A Nanobody Against a Bacterial Copper-Binding Protein: A Worked Example

The target is a copper-binding protein from an Acidobacteriota bacterium, possibly one domain of it.

Target sequence: MGPPGYPPPVMNQPYPATGIVVLINRQEGWIEINHDEIKGLMPAMQMEFWVKDKALLDNAKAGDRVDFTIIETPKGEYLTELRRATSNSPSP

The binder is a nanobody, and its starting sequence is the first reference; residues in both chains are numbered sequentially as shown.

Starting binder sequence: QVQLVESGGSLVQPGGSLRLSCAASGRIFDDYTMGWFRQAPGKEREFVAAIKLSTGSKNYADSAKGRFTLSRDNTKNTVYLQMNSLKPDDTAVYYCAAAETPSSYFYDGQELYWGQGTQVTVSS

In silico complex, binder last:
Amino acid sequence: MGPPGYPPPVMNQPYPATGIVVLINRQEGWIEINHDEIKGLMPAMQMEFWVKDKALLDNAKAGDRVDFTIIETPKGEYLTELRRATSNSPSP
Amino acid sequence: QVQLVESGGSLVQPGGSLRLSCAASGRIFDDYTMGWFRQAPGKEREFVAAIKLSTGSKNYADSAKGRFTLSRDNTKNTVYLQMNSLKPDDTAVYYCAAAETPSSYFYDGQELYWGQGTQVTVSS
Repeated sequence: MGPPGYPPPVMNQPYPATGIVVLINRQEGWIEINHDEIKGLMPAMQMEFWVKDKALLDNAKAGDRVDFTIIETPKGEYLTELRRATSNSPSP
Repeated sequence: QVQLVESGGSLVQPGGSLRLSCAASGRIFDDYTMGWFRQAPGKEREFVAAIKLSTGSKNYADSAKGRFTLSRDNTKNTVYLQMNSLKPDDTAVYYCAAAETPSSYFYDGQELYWGQGTQVTVSS
């Protein structure tokens, strides 16, 4: 059986990430993102991230490409920074 | 120790559906992540989907999203993979995996439990 290919996660350190927002649930405080590979942590996948500060969820909407930061905790991954990457849109 | 037994693999036609099961024996704690990988002949094992047992949070690889759904039954220590809209490219041996980890994914060097695999073949 081949290994997963990722080192052990480092608790409470920030991991920068990028992806496309799929769904936002502001009432419950989570965001679903179809994210690119998070270097050193996990491959590209679609997953839910909890937030400590629900105000972060006002920074994006479904369909946006975003830059974000997560941390690993004993309760899972949660998102600590979130920013729209609209300046990366291609132009003719 | 944890032992994993997959079942439900079969031959199906393109567009069909199939439900895989992974039954865990032994004690699975809330801080486990369980998931599915697959390996087609001549290819490396690739991630399909996983669920973090403490939160029920689910993760899907690009190849699975929108078509596959993970669920679990706490009363039976069983995780299910419902596979819809199956394509020939989904043909593979599907392996259940489990690890004690706070992560929604897996990492090298952790004590990772694997099942023996169940064959899924999508062919007309």

All structures and binding effects described here are computed predictions, not measurements.

The first design makes four swaps in the binder's third hypervariable loop, CDR3: Pro102 to Asn, Tyr107 to Ser, Asp108 to Val and Leu112 to Pro. Together they are computed to be strongly unfavorable, and the reference stays. In the reference, Pro102 packs against target Pro74 and Tyr107 against target Pro7, Pro8 and Pro9, while Asp108 hydrogen-bonds to the backbone of target Gly5 and Tyr6. The model finds no reliable placement for the new side chains. One likely factor is that Val108 has no polar group to replace the Asp side chain's hydrogen bonds.

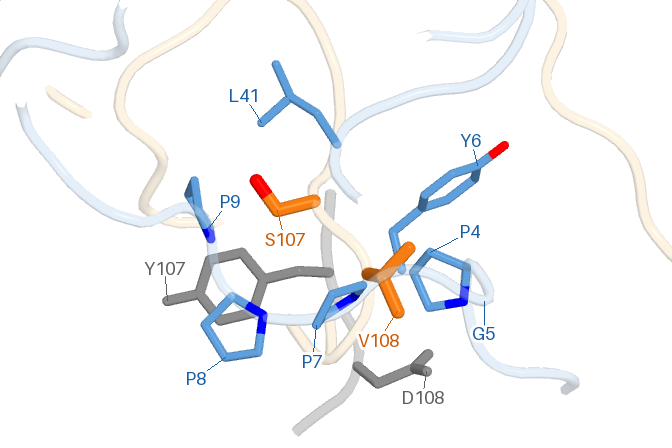
Asp108 to Val and Tyr107 to Ser near target Gly5, Tyr6 and Pro7 to Pro9, with the old side chains gray, the new ones orange, the target's residues blue, and the variant laid onto the earlier design's pose. Here and below, any dashes link polar atoms that lie close in one sampled model; the description keeps to bonds found in a majority of the models.

The next design, also in CDR3, combines Ser103 to Met, Tyr105 to Lys, Phe106 to Val and Asp108 to Glu. The predicted effect is strongly negative, so the reference is unchanged. Ser103 had hydrogen-bonded to target Glu77, and Phe106 had packed on target Pro4. Tyr105 had covered a largely greasy patch: target Pro4, Tyr6, Met42, Pro43 and Met45. The variant's own contacts cannot be read with confidence, but a charged Lys probably suits that patch poorly.

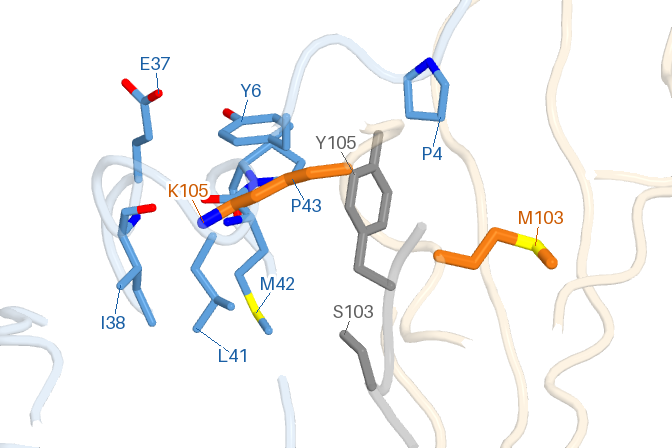
Tyr105 to Lys and Ser103 to Met, laid onto the earlier design's pose, near target Pro4, Tyr6, Leu41, Met42 and Pro43.

Four CDR3 swaps make up the following design: Pro102 to Tyr, Ser104 to Thr, Tyr105 to Arg and Phe106 to Gln. It is computed to be strongly unfavorable and is set aside. Ser104 had packed on target Met47 and hydrogen-bonded to target Glu77 through both its backbone and its side chain. The contacts that replace these are uncertain. At position 105, Arg again brings charge to the greasy patch, a plausible part of the loss, though four changes came together.

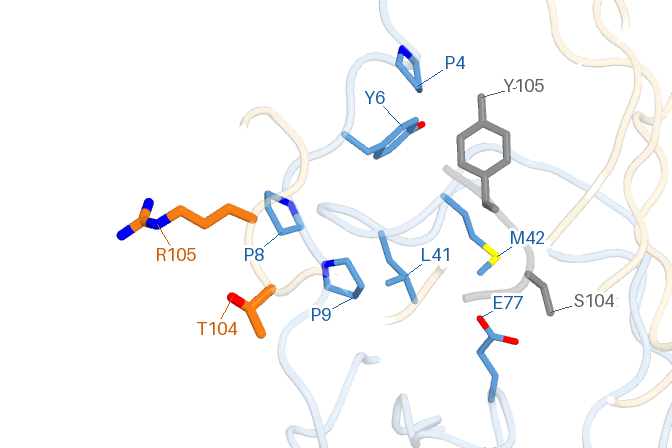
Tyr105 to Arg and Ser104 to Thr, laid onto the earlier design's pose, near target Tyr6, Leu41, Met42 and Glu77.

Now the same loop takes Ser103 to Asp, Tyr105 to Trp, Phe106 to Met and Tyr107 to Arg. The predicted effect is strongly negative; the reference remains. The modelled pose is too uncertain to say what the new residues touch. Ser103 had hydrogen-bonded to target Glu77, and Asp would bring a second negative charge towards that residue, which may contribute. The larger aromatic Trp105 does not rescue the combination.

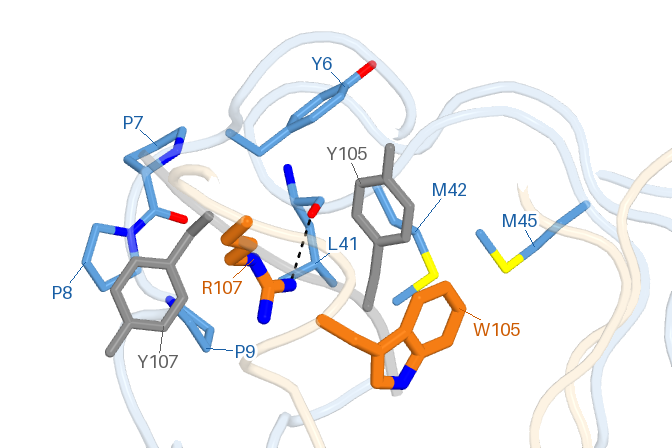
Tyr107 to Arg and Tyr105 to Trp near target Pro7, Pro8, Pro9, Leu41 and Met42.

A single swap follows: Pro102 to Val, in CDR3. It is computed to be unfavorable, plainly though less severely than the sets before it, and is not kept. Val102 packs on target Pro9 instead of Pro74. Binder Lys58 gains a salt bridge with target Glu48, but Ser103 loses its hydrogen bond to Glu77, Phe106 its packing on Pro4, and Asp108 its side-chain hydrogen bond to the backbone of Tyr6. The likely reading is that the new salt bridge does not repay these losses.

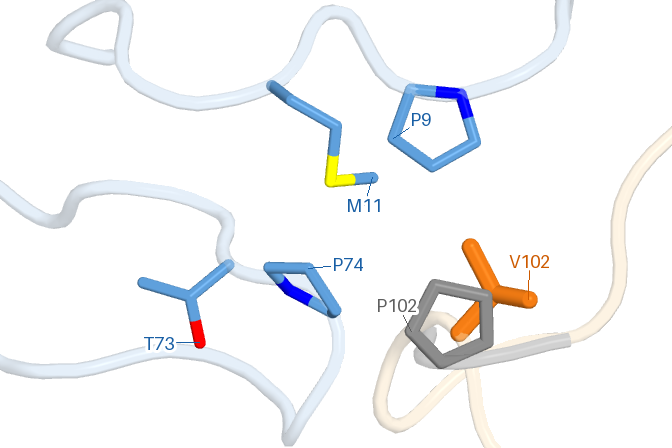
Pro102 to Val near target Pro9, Met11, Thr73 and Pro74.

Next come Phe29 to Asp in the first loop, CDR1, and Tyr105 to Asn, Asp108 to Asn and Leu112 to Ala in CDR3. This design has a strongly negative predicted effect, leaving the reference as before. Phe29 had no steady contact with the target, and Leu112 only grazed Pro4; Tyr105 and Asp108 had much more to lose. No dependable new contacts emerge. Asn105 is smaller and more polar than Tyr, so it probably covers the greasy patch less well.

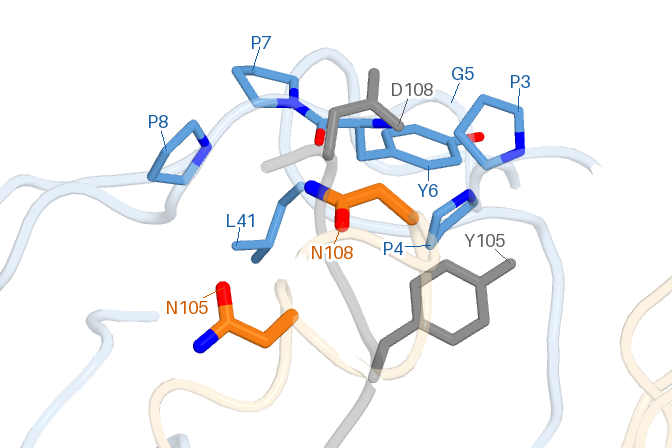
Asp108 to Asn and Tyr105 to Asn, laid onto the earlier design's pose, near target Pro4, Gly5, Tyr6 and Leu41.

Two CDR3 positions then receive the same bulky residue: Pro102 to Trp and Asp108 to Trp. The pair is computed to be strongly unfavorable, and the reference carries on. Pro102 had packed on target Pro74, and Asp108 had held the backbone of Gly5 and Tyr6. The model gives no trustworthy position for either Trp. Trp lacks the negative charge of Asp and is far larger, which may disturb this stretch, but the two swaps are not separated.

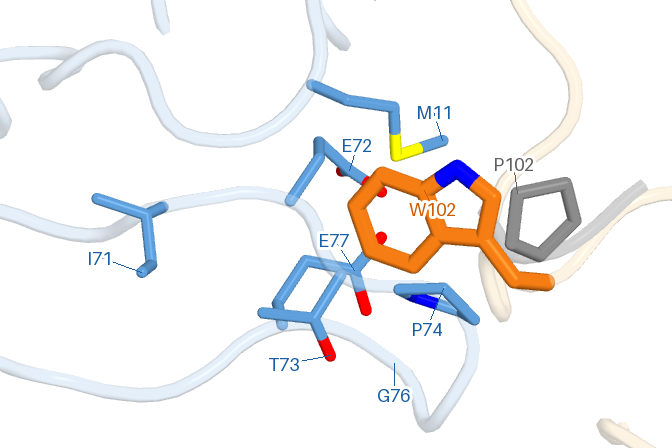
Pro102 to Trp, laid onto the earlier design's pose, near target Met11, Glu72, Pro74 and Gly76.

The next design pairs Thr55 to Arg in the second loop, CDR2, with Pro102 to Thr in CDR3. Its predicted effect is essentially neutral, so it is not adopted. Thr55 had only brushed target Lys75; Arg55 packs on target Trp50 and hydrogen-bonds to Tyr78. Thr102 keeps the packing on Pro74. Lys58 gains a salt bridge with Glu48, and Tyr105 packs on Leu41 and Glu77 but leaves Tyr6. Phe47 also loses its packing on Met45, and Ser103 its hydrogen bond to Glu77. Gains and losses may roughly cancel.

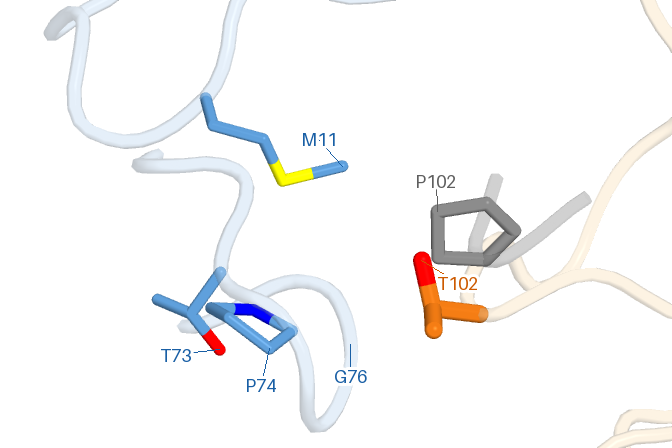
Pro102 to Thr near target Met11, Thr73, Pro74 and Gly76.

That same pair reappears with two additions, giving Thr55 to Arg, Ser57 to Gln, Pro102 to Thr and Tyr105 to Ile. This design is computed to be favorable and becomes the reference. Arg55 again reaches Trp50 and Tyr78. Gln57 packs on target Glu48 and Trp50, and its side chain hydrogen-bonds to the backbone of Glu48 and Glu77, whereas Ser57 had barely reached Glu48. Thr102 adds a backbone-to-backbone hydrogen bond with Gly76. Ile105 packs on Met42 and Met47, a natural match of greasy side chains, though it touches fewer neighbors than Tyr did. Since the earlier pair was neutral, the gain probably depends on the additions, but their shares are unknown.

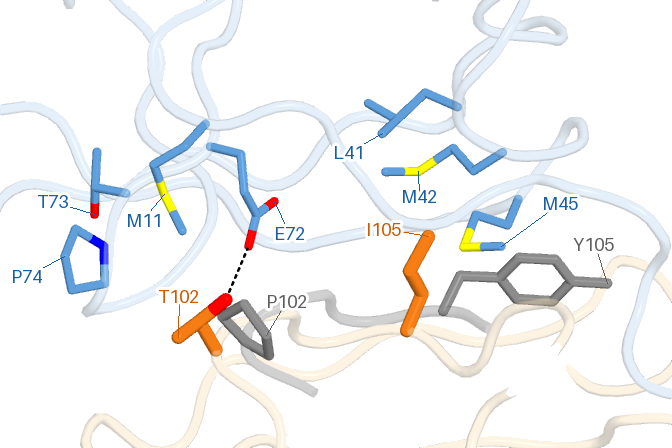
Tyr105 to Ile and Pro102 to Thr near target Leu41, Met42, Met45 and Pro74.

From this new reference, a design changes Arg55 to Gly and Gln57 to Thr in CDR2, and Thr102 to Leu and Ser103 to Arg in CDR3. The predicted effect is strongly negative, and the swaps are dropped. Arg55 and Gln57 had both packed on target Trp50 while hydrogen-bonding to other target residues. The new arrangement is poorly defined. Gly has no side chain with which to replace Arg's contacts, one likely cost among four simultaneous changes.

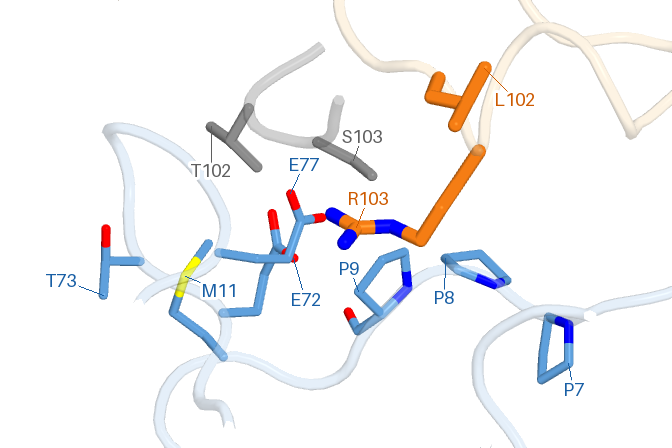
Ser103 to Arg and Thr102 to Leu, laid onto the earlier design's pose, near target Pro9, Glu72 and Glu77.

Another set spans both loops: Lys52 to His in CDR2, with Thr102 to Asn, Phe106 to Val and Tyr107 to Asp in CDR3. It is computed to be strongly unfavorable, so the reference holds. Lys52 had packed on target Gly76, and Tyr107 on Pro8 and Pro9; Phe106 by now only skimmed Pro4. What the replacements touch is unclear. Asp107 puts a small, charged group where an aromatic ring had met prolines, a probable mismatch.

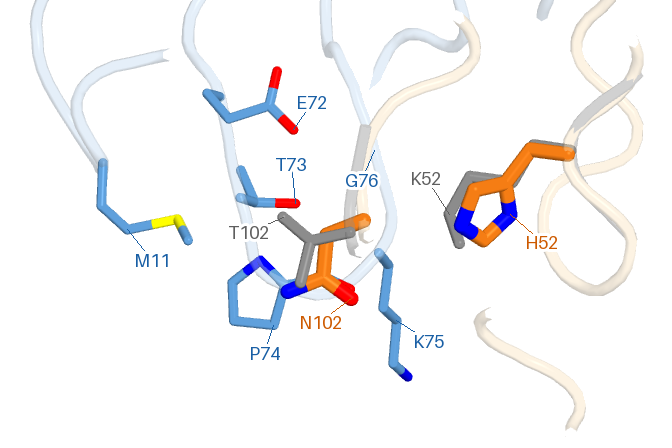
Thr102 to Asn and Lys52 to His, laid onto the earlier design's pose, near target Glu72, Pro74, Lys75 and Gly76.

One CDR3 swap comes next: Ser104 to Ala. The predicted effect is positive, and Ala104 enters the reference. The side-chain hydrogen bond to target Glu77 disappears, while the one made by the residue's backbone remains. Lys52 gains a hydrogen bond to the backbone of Lys75 but stops packing on Gly76; Gln57 loses its bond to the backbone of Glu77, and Thr102 its backbone bond with Gly76. These contacts do not explain the improvement.

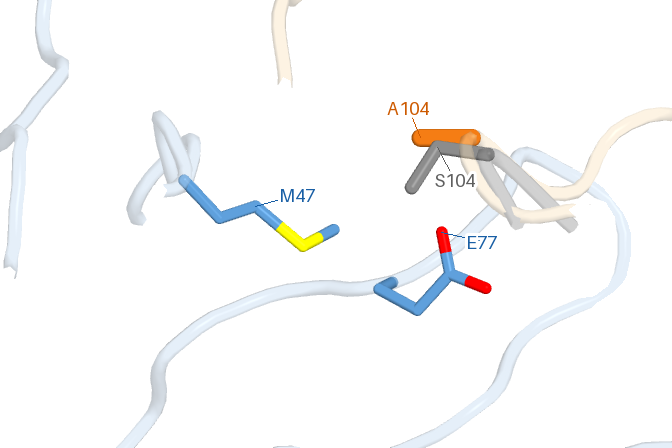
Ser104 to Ala near target Met47 and Glu77.

Two swaps are then made together: Phe29 to Asp in CDR1 and Ser54 to Gly in CDR2. They are computed to be favorable and join the reference. Neither position has a steady target contact before or after. Elsewhere, Gln57 regains its hydrogen bond to the backbone of Glu77, and Thr102 regains its backbone bond with Gly76 and adds one to Glu72; Lys52 loses its bond to the backbone of Lys75. The benefit may therefore be indirect, and neither swap can claim it alone.

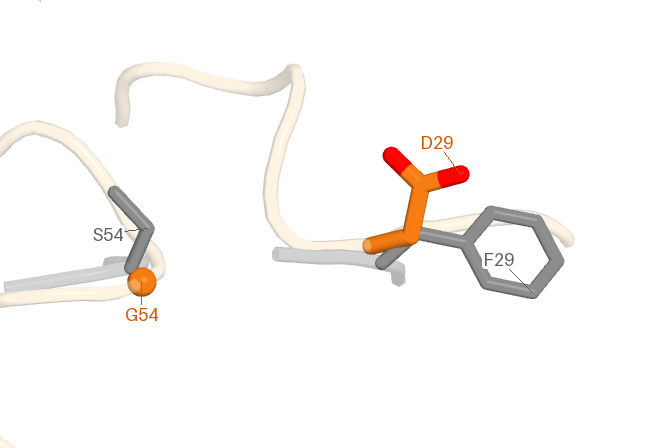
Phe29 to Asp and Ser54 to Gly, with no target residue close enough to be drawn.

The following design combines Arg55 to Lys in CDR2 with Thr102 to Leu, Ala104 to Leu and Asp108 to Met in CDR3. It is predicted to make little difference, and the reference is retained. Lys55 still packs on Trp50 but loses Tyr78. Leu102 packs on Lys75, giving up Glu72, Pro74 and Gly76. Leu104 adds packing on Met47 and keeps its backbone bond to Glu77. Met108 keeps Gly5 and the backbone bond with Tyr6, but not the side-chain hydrogen bonds. Gln57 also loses its hydrogen bonds to the target backbone. Added greasy contact may offset lost polar contact.

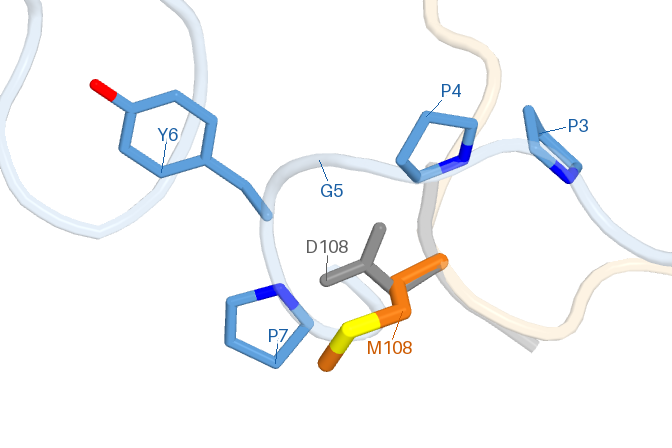
Asp108 to Met near target Pro3, Pro4, Gly5, Tyr6 and Pro7.

Two CDR2 swaps follow: Arg55 to Ser and Gln57 to Ser. Together they are computed to be strongly unfavorable, and neither is kept. Ser55 still packs on target Trp50 but no longer reaches Tyr78. Ser57 keeps its hydrogen bond to the backbone of Glu48, losing the one to Glu77 and the packing on Glu48 and Trp50. Thr102 also loses its bond to Glu72. Ser is probably too short to cover what Arg and Gln cover here.

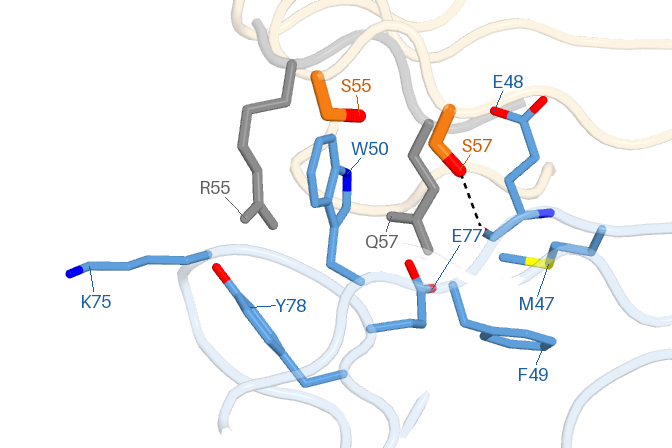
Gln57 to Ser and Arg55 to Ser near target Glu48, Trp50, Glu77 and Tyr78.

In CDR3, Ser103 to Arg is now tried by itself. The predicted effect is strongly negative, so Ser103 stays. On its own, Arg103 looks well connected: it packs on target Pro9, Glu72 and Glu77 and forms salt bridges with both glutamates. Yet Thr102 loses its bonds to Glu72 and Gly76, and Gln57 its bond to the backbone of Glu77. The much larger side chain may disturb its neighbors, a cost its new salt bridges seem not to cover.

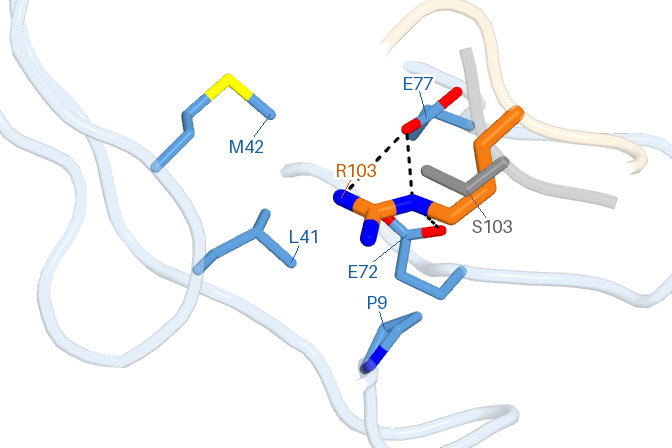
Ser103 to Arg near target Pro9, Leu41, Met42, Glu72 and Glu77.

Further along the loop, a design pairs Tyr107 to Ile with Asp108 to Thr. It is computed to be strongly unfavorable and goes no further. Ile107 keeps target Pro9 but loses Pro8. Thr108 merely grazes Pro4, Gly5 and Tyr6, with none of Asp108's hydrogen bonds. Ile105 shifts from Leu41 to Met45. Losing the aromatic ring and the charged group together probably loosens this end of the loop.

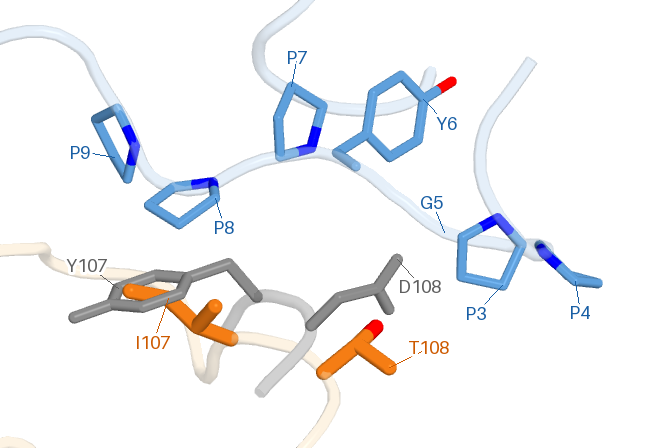
Asp108 to Thr and Tyr107 to Ile near target Gly5, Tyr6, Pro8 and Pro9.

Another pair joins Arg55 to Asp in CDR2 with Ala104 to Ser in CDR3. Its predicted effect is strongly negative, and the reference is unaltered. Asp55 packs on and hydrogen-bonds to target Trp50 but loses Tyr78. Ser104 restores a side-chain hydrogen bond to Glu77 beside the backbone one. Thr102 loses its bonds to Glu72 and Gly76. Asp is shorter than Arg and opposite in charge, a likely handicap at position 55, though the pair leaves the blame shared.

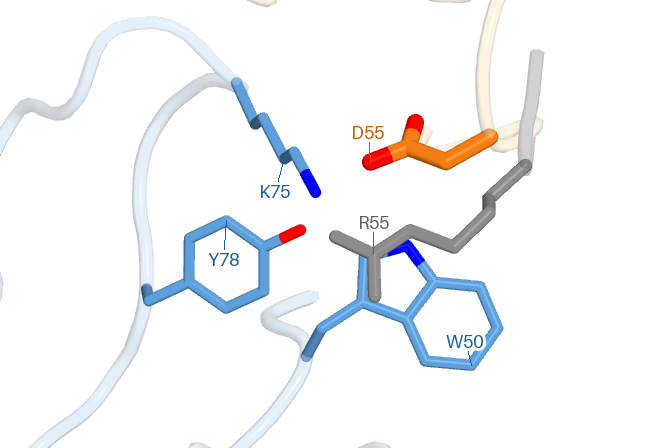
Arg55 to Asp near target Trp50, Lys75 and Tyr78.

A lone CDR3 swap, Tyr107 to Leu, is computed to be strongly unfavorable, and Tyr107 is retained. Leu107 packs on target Gly2 and Pro3 instead of Pro8 and Pro9. Asp108 loses its backbone bond with Tyr6, Thr102 its bond to Glu72, and Ile105 exchanges Leu41 for Met45. Leu is greasy but not aromatic, so the ring of Tyr probably matters against these prolines.

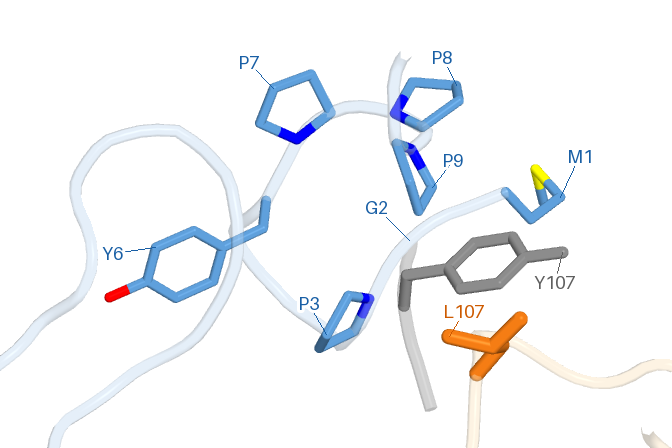
Tyr107 to Leu near target Gly2, Pro3, Pro8 and Pro9.

The overall best is thus the reference completed by Phe29 to Asp and Ser54 to Gly, which also carries Arg55, Gln57, Thr102, Ala104 and Ile105. Its predicted gain over the starting binder is large.

Final binder sequence: QVQLVESGGSLVQPGGSLRLSCAASGRIDDDYTMGWFRQAPGKEREFVAAIKLGRGQKNYADSAKGRFTLSRDNTKNTVYLQMNSLKPDDTAVYYCAAAETTSAIFYDGQELYWGQGTQVTVSS

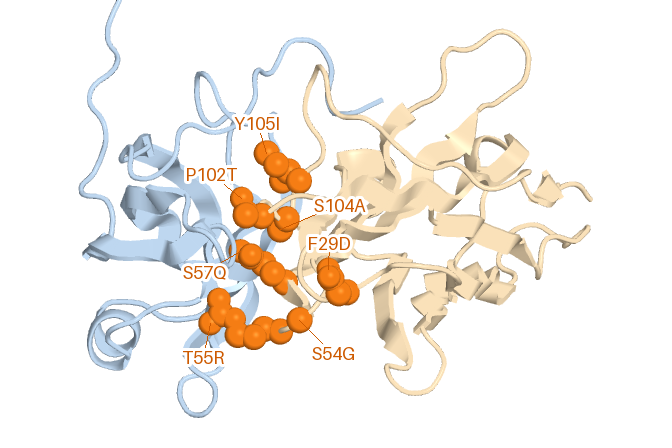
The whole final complex, with the target pale blue, the binder pale orange, and the side chains that differ from the start shown as orange spheres.

What does this target want from a binder? The predictions favor an aromatic Tyr at 107 against target Pro8 and Pro9: every replacement tried there accompanies a large loss, and Leu does so alone. At 108 they mostly favor Asp, which grips the backbone of Gly5 and Tyr6, although Met appears in one neutral combination. Position 105, facing Leu41, Met42 and Met47, suits a greasy side chain of moderate size such as Ile; Lys, Arg, Asn and Trp appear only in failing sets.

Small residues are favored at 103 and 104. Arg103 is costly alone despite its salt bridges, and Ala104 helps alone. At 102, Thr belongs to the best design, while Val in place of the original Pro is unfavorable. In CDR2, long polar side chains do well: Arg55 reaches Trp50 and Tyr78, and Gln57 reaches Glu48, Trp50 and the backbone of Glu77. Shorter replacements there accompany large losses, though never singly; Lys55 occurs in a neutral set. Lys58 with Glu48, Asn59 on Met45 and Met47, and Lys65 with Asn34 also support the final interface, but no swap tests them.

The advice the predictions favor is to keep the Tyr107 and Asp108 anchor, avoid charge at 105 and bulk at 103, and judge a new contact by what its neighbors lose.